# Mutating an antibody Fv against a Wohlfahrtiimonas DUF2750 protein

The target was a DUF2750 domain-containing protein from Wohlfahrtiimonas.

Target sequence: MDQLQILQPFSDWVSDVLVDIPDETVAYVFNIYEENDAYLVDITGTSTFDASCEDWTDDINWDSGNEMFIIPKENFEGDWEEIHDAIAEALEALMDAEGELADALCDSDAVAVGFIDGELEIIWQEE

Starting Fv, numbered sequentially along each chain: VH: QVKLVQSGAEVKKPGASVKVSCKASGYISDYDFMAWVRQAPGQGLEWIGEISLYNGETNYAQKFQGRATMTADTSTSTVYMELSSLRSEDTAVYYCARDWGAGRPMDVWGQGTTVTVSS VL: DIQMTQSPSSLSASVGDRVTITCQASQDVRTYLNWYQQKPGKAPKLLIYYASFLQSGVPSRFSGSGSGTDYTFTISSLQPEDIATYYCQQGRSGLLTFGGGTKVEIK

The two are predicted to dock like this:
Amino acid sequence: MDQLQILQPFSDWVSDVLVDIPDETVAYVFNIYEENDAYLVDITGTSTFDASCEDWTDDINWDSGNEMFIIPKENFEGDWEEIHDAIAEALEALMDAEGELADALCDSDAVAVGFIDGELEIIWQEE
Amino acid sequence: QVKLVQSGAEVKKPGASVKVSCKASGYISDYDFMAWVRQAPGQGLEWIGEISLYNGETNYAQKFQGRATMTADTSTSTVYMELSSLRSEDTAVYYCARDWGAGRPMDVWGQGTTVTVSS
Amino acid sequence: DIQMTQSPSSLSASVGDRVTITCQASQDVRTYLNWYQQKPGKAPKLLIYYASFLQSGVPSRFSGSGSGTDYTFTISSLQPEDIATYYCQQGRSGLLTFGGGTKVEIK
């Protein structure tokens, strides 16, 4: 399973969980978790954004709940860098598409992706 | 390497309740769900419901709402499913299964517990 | 609830034949469709998840395709050990449902 293969199920998942967003939510973080046998993704929405630091990621006012997007390690060729890149590329493709989901994400100040214990990558930011 | 081991067979009378246990050995993520699926003799698979191992939230199929109760004991890695007001139609093999996140694929299954409801 | 109509209910084929099973959902289930194999007296085994992704350890002769409401499961070259009942399952809503099953036999 690679970046192109995950795009459709990832997009379907985002579309299903990105609901009931508070008006105060201005940015999103796609959080990647490494478990023993899988990588998991959830989304948090934040009430602040500041490109100069990562403190804004703590101002959580919404989350996607326990409906995780899951990629079993047995079914994925690559390590944490490959999965990070796969999610980032899938998210970029999702945001480049036309539709309500892309519009919702692009109506924010920023969208970021990263492992919960790692460095954050801002993949889209309002100019 | 994850295994799900279920409690043994049960014989019950109509109107009684049954509680089936499912114990995980090996690694189970807190973000996993545990589902219950049953199969009456000669019939297909029927989903009963699921419980989140993260926060204990449950979803039940409409047919079982009010009769099925699922609980989890994370200290023993065991989930339980209790079915009340049993009828002969509840005679089935009851499976627990780990399912995960989006799409709910059930990749690990218990061996099944036969519940027989007879007068 | 989302209804899953699986066809056929049974089939017989020869070793080496291509076998095709279909599932139709009453509503759009996106890619949230999974396929299982069940042999007599055994628990089901996951074969395909997210409509088309092969579970680890599953032979490559098994495949799945489809989206929306129409899904297809294929065995490219039927083997004797593939005698089983096959089920589809949708997982889009919080209320999962299975298809009725397809019993596959060797002629």

All structures and binding effects were predicted by a model, not measured.

## Light-chain T31R and L54W

Thr31 (CDR-L1) hydrogen-bonded to target Asp12 and touched Gln8 and Pro9; Leu54 (CDR-L2) grazed target Asn75. The candidate scored far below the starting design, which remained the baseline. No reliable complex emerged to show why.

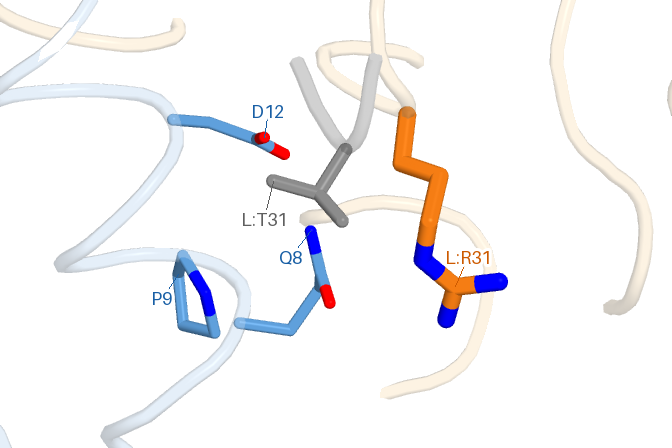
Light-chain T31R near target Gln8, Pro9 and Asp12, with the old side chain gray, the new one orange and target residues blue. Here and below, any dashes link polar atoms that lie close in one sampled model; some don't hold up in repeat predictions, and the text doesn't count them.

## Heavy-chain D32F, S52Y and W100L

Asp32 (CDR-H1) had no stable contact, Ser52 (CDR-H2) hydrogen-bonded to target Asn66, and Trp100 (CDR-H3) lay against target Ile70 and Pro72. Predicted binding was stronger, and this candidate became the baseline. Phe32 reached target Asp37, Ala38 and Ile70, while Tyr52 and Leu100 packed against their predecessors' partners. Replacing an acid with a ring beside this acidic and hydrophobic patch may have helped.

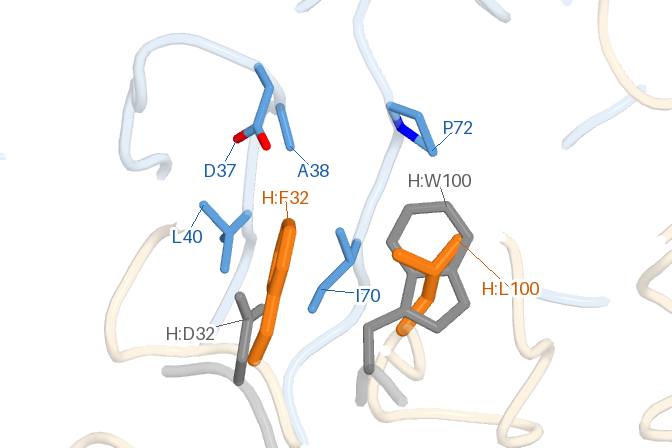
Heavy-chain W100L and D32F with target Asp37, Ala38, Ile70 and Pro72.

## Heavy-chain F33N and E57N, light-chain F53L

Phe33 (CDR-H1) grazed target Asn66 and Glu67, Glu57 (CDR-H2) hydrogen-bonded to Asn66, and Phe53 (CDR-L2) covered target Met1, Gln5, Ile6 and Pro9. Computed binding was essentially unchanged, so the baseline stayed. Asn57 kept the hydrogen bond, Asn33 lost contact, and Leu53 retained Met1 and Gln5. A new bond from heavy-chain Asn55 to Asn66 possibly offset the losses.

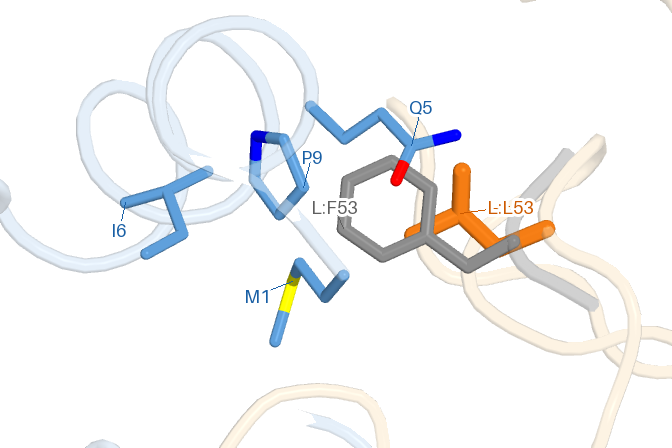
Light-chain F53L with target Met1, Gln5, Ile6 and Pro9.

## Heavy-chain A102K, light-chain F53W

Ala102 (CDR-H3) touched target Trp13 and Phe69 and shared a backbone hydrogen bond with Met68; Phe53 covered the target's N-terminal region. The candidate underperformed the baseline in silico. Lys102 reached target Asp16 and Glu67 without salt bridges and lost Phe69, while Trp53 lost target Gln5. The larger side chains may have disturbed the fit.

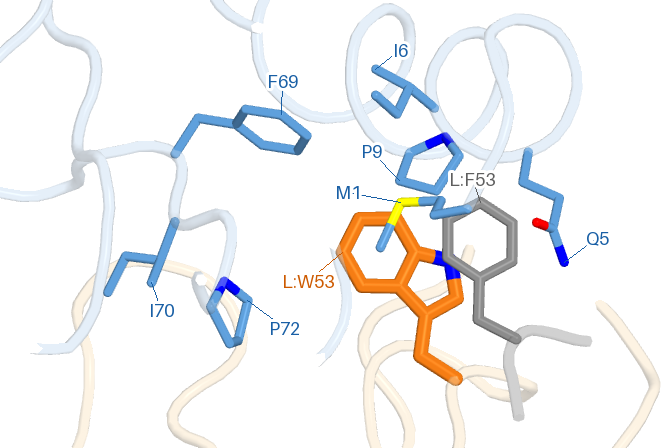
Light-chain F53W with target Met1, Gln5, Ile6 and Pro9.

## Heavy-chain A102M and R104F, light-chain R30H

Ala102 touched target Trp13 and Phe69. Arg104 (CDR-H3) formed a salt bridge with target Glu67, as did Arg30 (CDR-L1) with target Asp12 and Asp16. Computed binding went down. Met102 preserved alanine's contacts, but Phe104 and His30 met the acids without salt bridges, suggesting that lost charge pairing was costly.

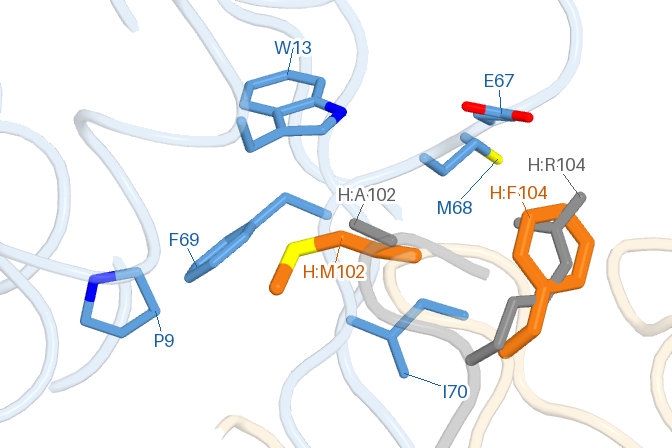
Heavy-chain A102M and R104F with target Trp13, Glu67, Met68 and Phe69.

## Heavy-chain Y27G, light-chain F53L and S56R

Tyr27 (CDR-H1) hydrogen-bonded to target Glu35, Phe53 covered the target's N-terminal region, and Ser56 (CDR-L2) bonded to target Glu74 and Asn75. The candidate scored about level with the baseline and was not retained. Gly27 lost contact, Leu53 kept target Met1 and Gln5, and Arg56 kept Glu74. The lost contacts were apparently dispensable in this combination.

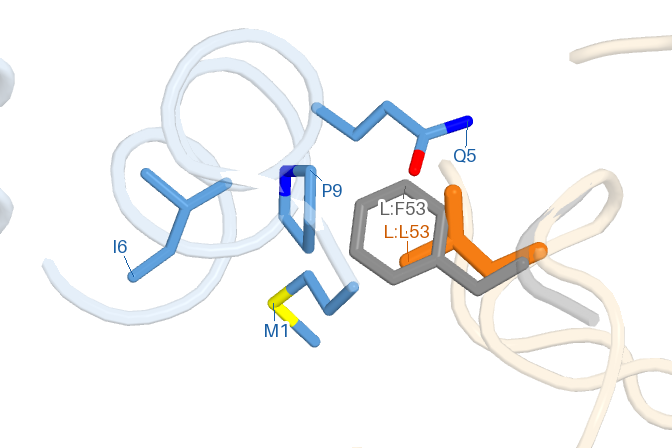
Light-chain F53L beside target Met1, Gln5, Ile6 and Pro9.

## Heavy-chain D30E, light-chain R30K and Y49G

Asp30 (CDR-H1) had no stable contact, Arg30 paired with target Asp12 and Asp16, and framework Tyr49 touched target Met1 and Asn75. This candidate outperformed the baseline in silico and replaced it. Lys30 kept the Asp16 salt bridge, Glu30 and Gly49 had no lasting partners, and light-chain Phe53 reached Asn75. Heavy-chain Asp107 no longer sat near target Glu74, perhaps easing repulsion, although the same separation had not rescued the A102K/F53W candidate.

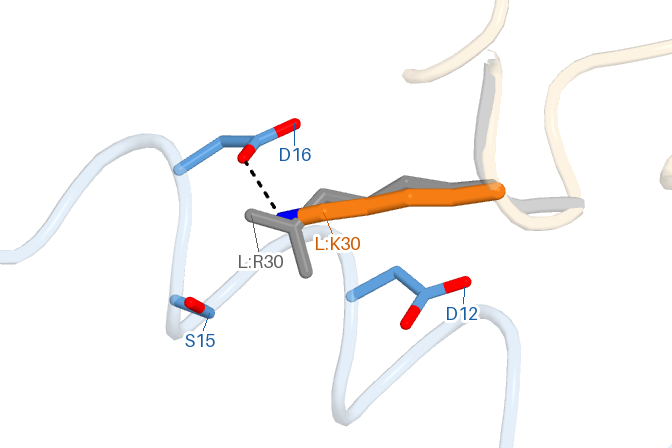
Light-chain R30K with target Asp12, Ser15 and Asp16.

## Heavy-chain Y52G, light-chain F53D

Tyr52 rested against target Asn66, and Phe53 against target Met1, Gln5 and Asn75. Predicted binding was weaker than the baseline's. Gly52 lost contact, Asp53 only brushed target Ile6, and heavy-chain Phe33 and Glu57 released Asn66. Removing both rings probably loosened two separate patches.

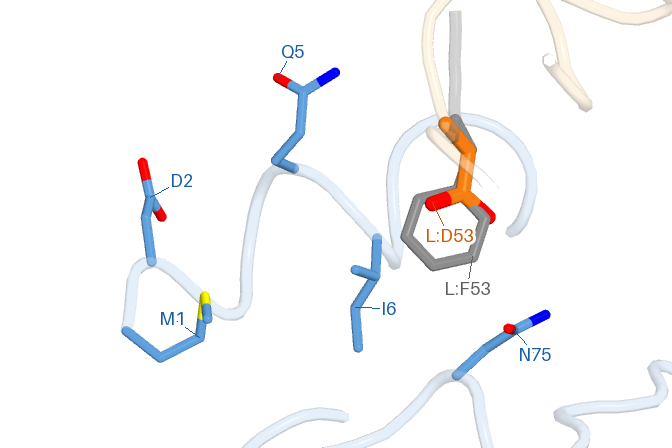
Light-chain F53D with target Met1, Gln5, Ile6 and Asn75.

## Heavy-chain Y27E, light-chain T31G and Y32W

Tyr27 hydrogen-bonded to target Glu35, Thr31 to target Asp12, and Tyr32 (CDR-L1) to target Asp16 and the backbone of Asp12 and Trp13. Computed binding fell sharply. Glu27 bonded to target Asn36 instead, Gly31 lost contact, and Trp32 kept only the Asp16 hydrogen bond, despite additional packing. Losing polar anchors on the target helix was a plausible cause.

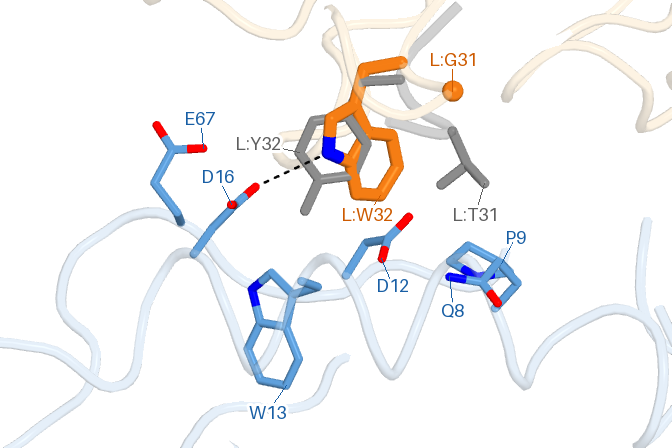
Light-chain Y32W and T31G with target Pro9, Asp12, Trp13 and Asp16.

## Heavy-chain F32D and L100W, light-chain K30R

These mutations restored starting residues. Phe32 and Leu100 shared target Ile70, Leu100 also touched target Pro72, and Lys30 paired with target Asp16. The candidate was far inferior by the score. Trp100 and Arg30 kept those contacts, whereas Asp32 made none, pointing to the lost phenylalanine without isolating it.

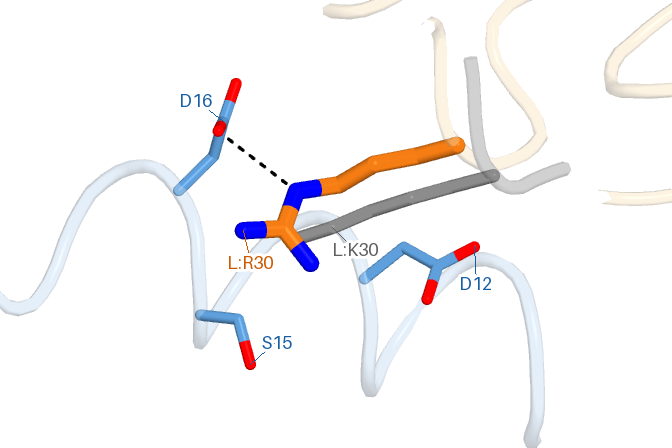
Light-chain K30R with target Asp12, Ser15 and Asp16.

## Heavy-chain R98G and R104Y

In CDR-H3, Arg98 and Arg104 formed salt bridges with target Asp37 and Glu67, respectively. Predicted binding was much weaker. The complex could not be modelled reliably, but removing two positive charges facing an acidic surface was a likely explanation.

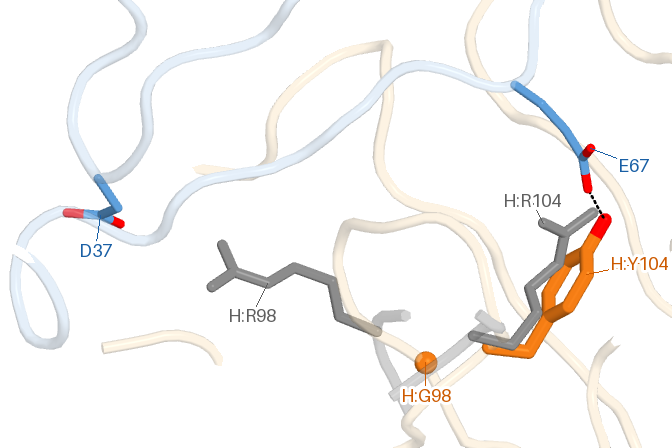
Heavy-chain R104Y and R98G with target Asp37 and Glu67.

## Heavy-chain Y31P and L100Y, light-chain K30H

Tyr31 (CDR-H1) lay against target Leu40 and Met68, Leu100 against target Ile70 and Pro72, and Lys30 paired with target Asp16. The candidate scored far below the baseline. Its placement was uncertain; proline may have distorted the loop, and the largely neutral histidine may have weakened charge pairing.

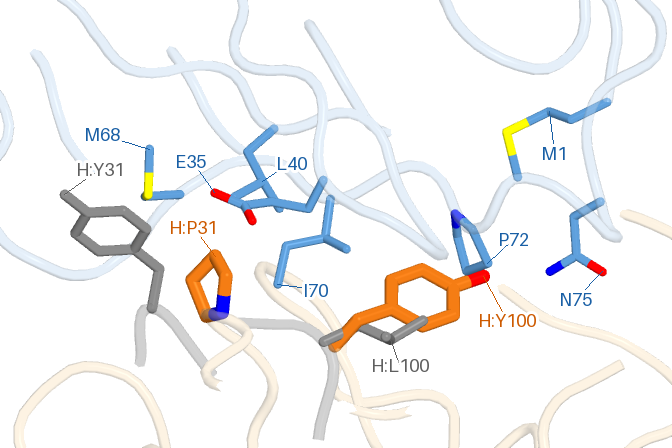
Heavy-chain Y31P and L100Y with target Leu40, Met68, Ile70 and Pro72.

## Heavy-chain N55V, light-chain F53L and S56D

Asn55 (CDR-H2) grazed target Asn66, Phe53 touched target Met1, Gln5 and Asn75, and Ser56 hydrogen-bonded to target Glu74 and Asn75. Computed binding went down. Val55 remained marginal, Leu53 lost Asn75, and Asp56 lost both hydrogen bonds. Since F53L had appeared in two neutral candidates, repulsion between Asp56 and Glu74 seemed the likelier cause.

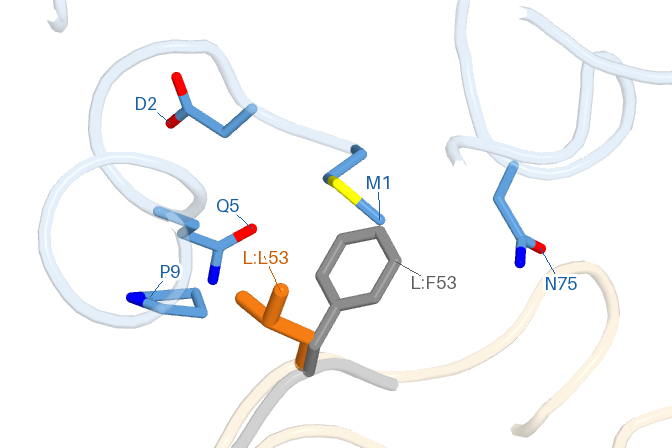
Light-chain F53L with target Met1, Gln5 and Asn75.

## Heavy-chain Y54R and P105I

Neither Tyr54 (CDR-H2) nor Pro105 (CDR-H3) consistently touched the target in the baseline. The candidate was superior by the score, and both mutations were kept. Arg54 and Ile105 also lacked stable partners, so contacts did not explain the gain. Long-range attraction to the acidic target or altered loop shape remained possibilities.

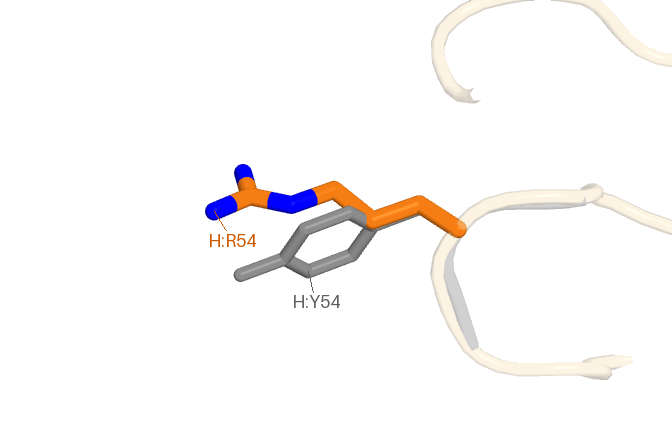
Heavy-chain Y54R, with no target residue close enough to draw.

## Light-chain T31S, Y50D and F53Y

Thr31 hydrogen-bonded to target Asp12, Tyr50 (CDR-L2) covered target Met1, Pro9 and Phe69, and Phe53 touched target Met1, Gln5 and Asn75. The candidate greatly underperformed in silico. Tyr53 traded Asn75 for Pro9, Ser31 merely grazed Asp12, and Asp50 kept only Pro9 while sitting close to Asp12. Charge repulsion, reduced packing and lost hydrogen bonds probably combined.

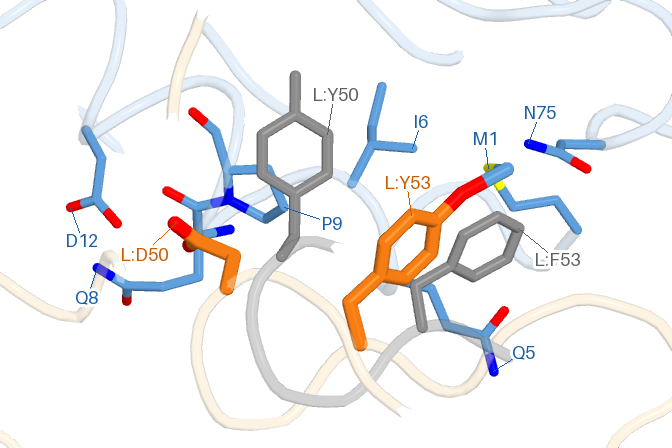
Light-chain F53Y and Y50D with target Met1, Gln5, Pro9, Asp12 and Asn75.

## Heavy-chain F32D, F33W and G101L

Phe32 touched target Ile70, Phe33 touched target Asn66, and Gly101 (CDR-H3) grazed target Met68. Computed binding dropped steeply. No dependable complex was obtained. F32D had appeared in another large decline, although crowding by Trp33 or Leu101 could also have contributed.

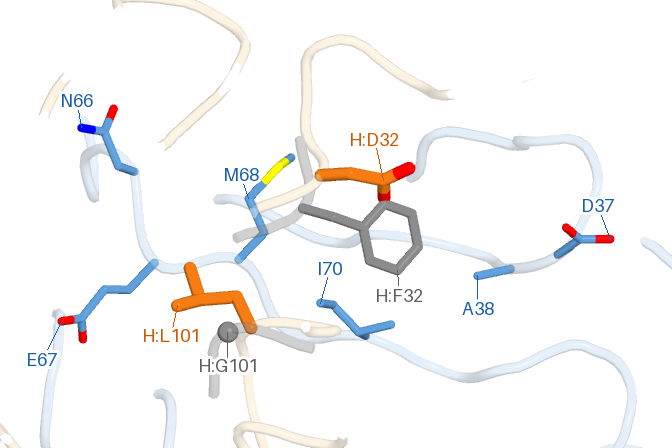
Heavy-chain G101L and F32D with target Asp37, Asn66, Met68 and Ile70.

## Retained mutations and predicted preferences

The best design carried heavy-chain D30E, D32F, S52Y, Y54R, W100L and P105I with light-chain R30K and Y49G. It scored far above the starting design, and its interface was predicted with confidence.

Final Fv: VH: QVKLVQSGAEVKKPGASVKVSCKASGYISEYFFMAWVRQAPGQGLEWIGEIYLRNGETNYAQKFQGRATMTADTSTSTVYMELSSLRSEDTAVYYCARDLGAGRIMDVWGQGTTVTVSS VL: DIQMTQSPSSLSASVGDRVTITCQASQDVKTYLNWYQQKPGKAPKLLIGYASFLQSGVPSRFSGSGSGTDYTFTISSLQPEDIATYYCQQGRSGLLTFGGGTKVEIK

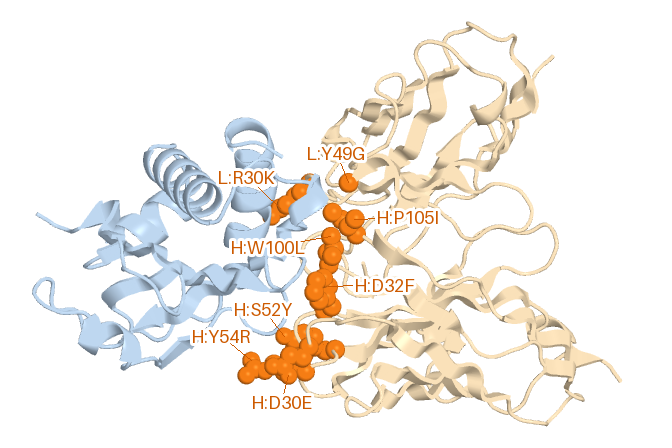
The final complex, with the target pale blue, the binder pale orange and side chains differing from the start as orange spheres.

Because mutations came in groups, preferences at individual positions remained inferences. The predictions favored positive side chains facing the target's acids: heavy-chain Arg98 at Asp37, heavy-chain Arg104 at Glu67, and light-chain Lys30 and Arg92 at Asp16, although Arg92 was never varied. They also favored neutral hydrogen-bonding residues, with light-chain Thr31 and Tyr32 at target Asp12 and Asp16, and light-chain Ser56 at target Glu74 and Asn75, where arginine appeared tolerated.

For packing, they favored rings at heavy-chain 31 and 32 and leucine at 100 over target Leu40, Met68, Ile70 and Pro72, with small heavy-chain Ala102 beside target Trp13 and Phe69. Heavy-chain Tyr52 covered target Asn66, while light-chain Tyr50 and a hydrophobic residue at 53 covered the target's N-terminal region.

The predictions argued against aspartate at heavy-chain 32 or light-chain 50, 53 and 56, added bulk at heavy-chain 101 and 102, replacing light-chain Thr31, and removing the CDR-H3 arginines.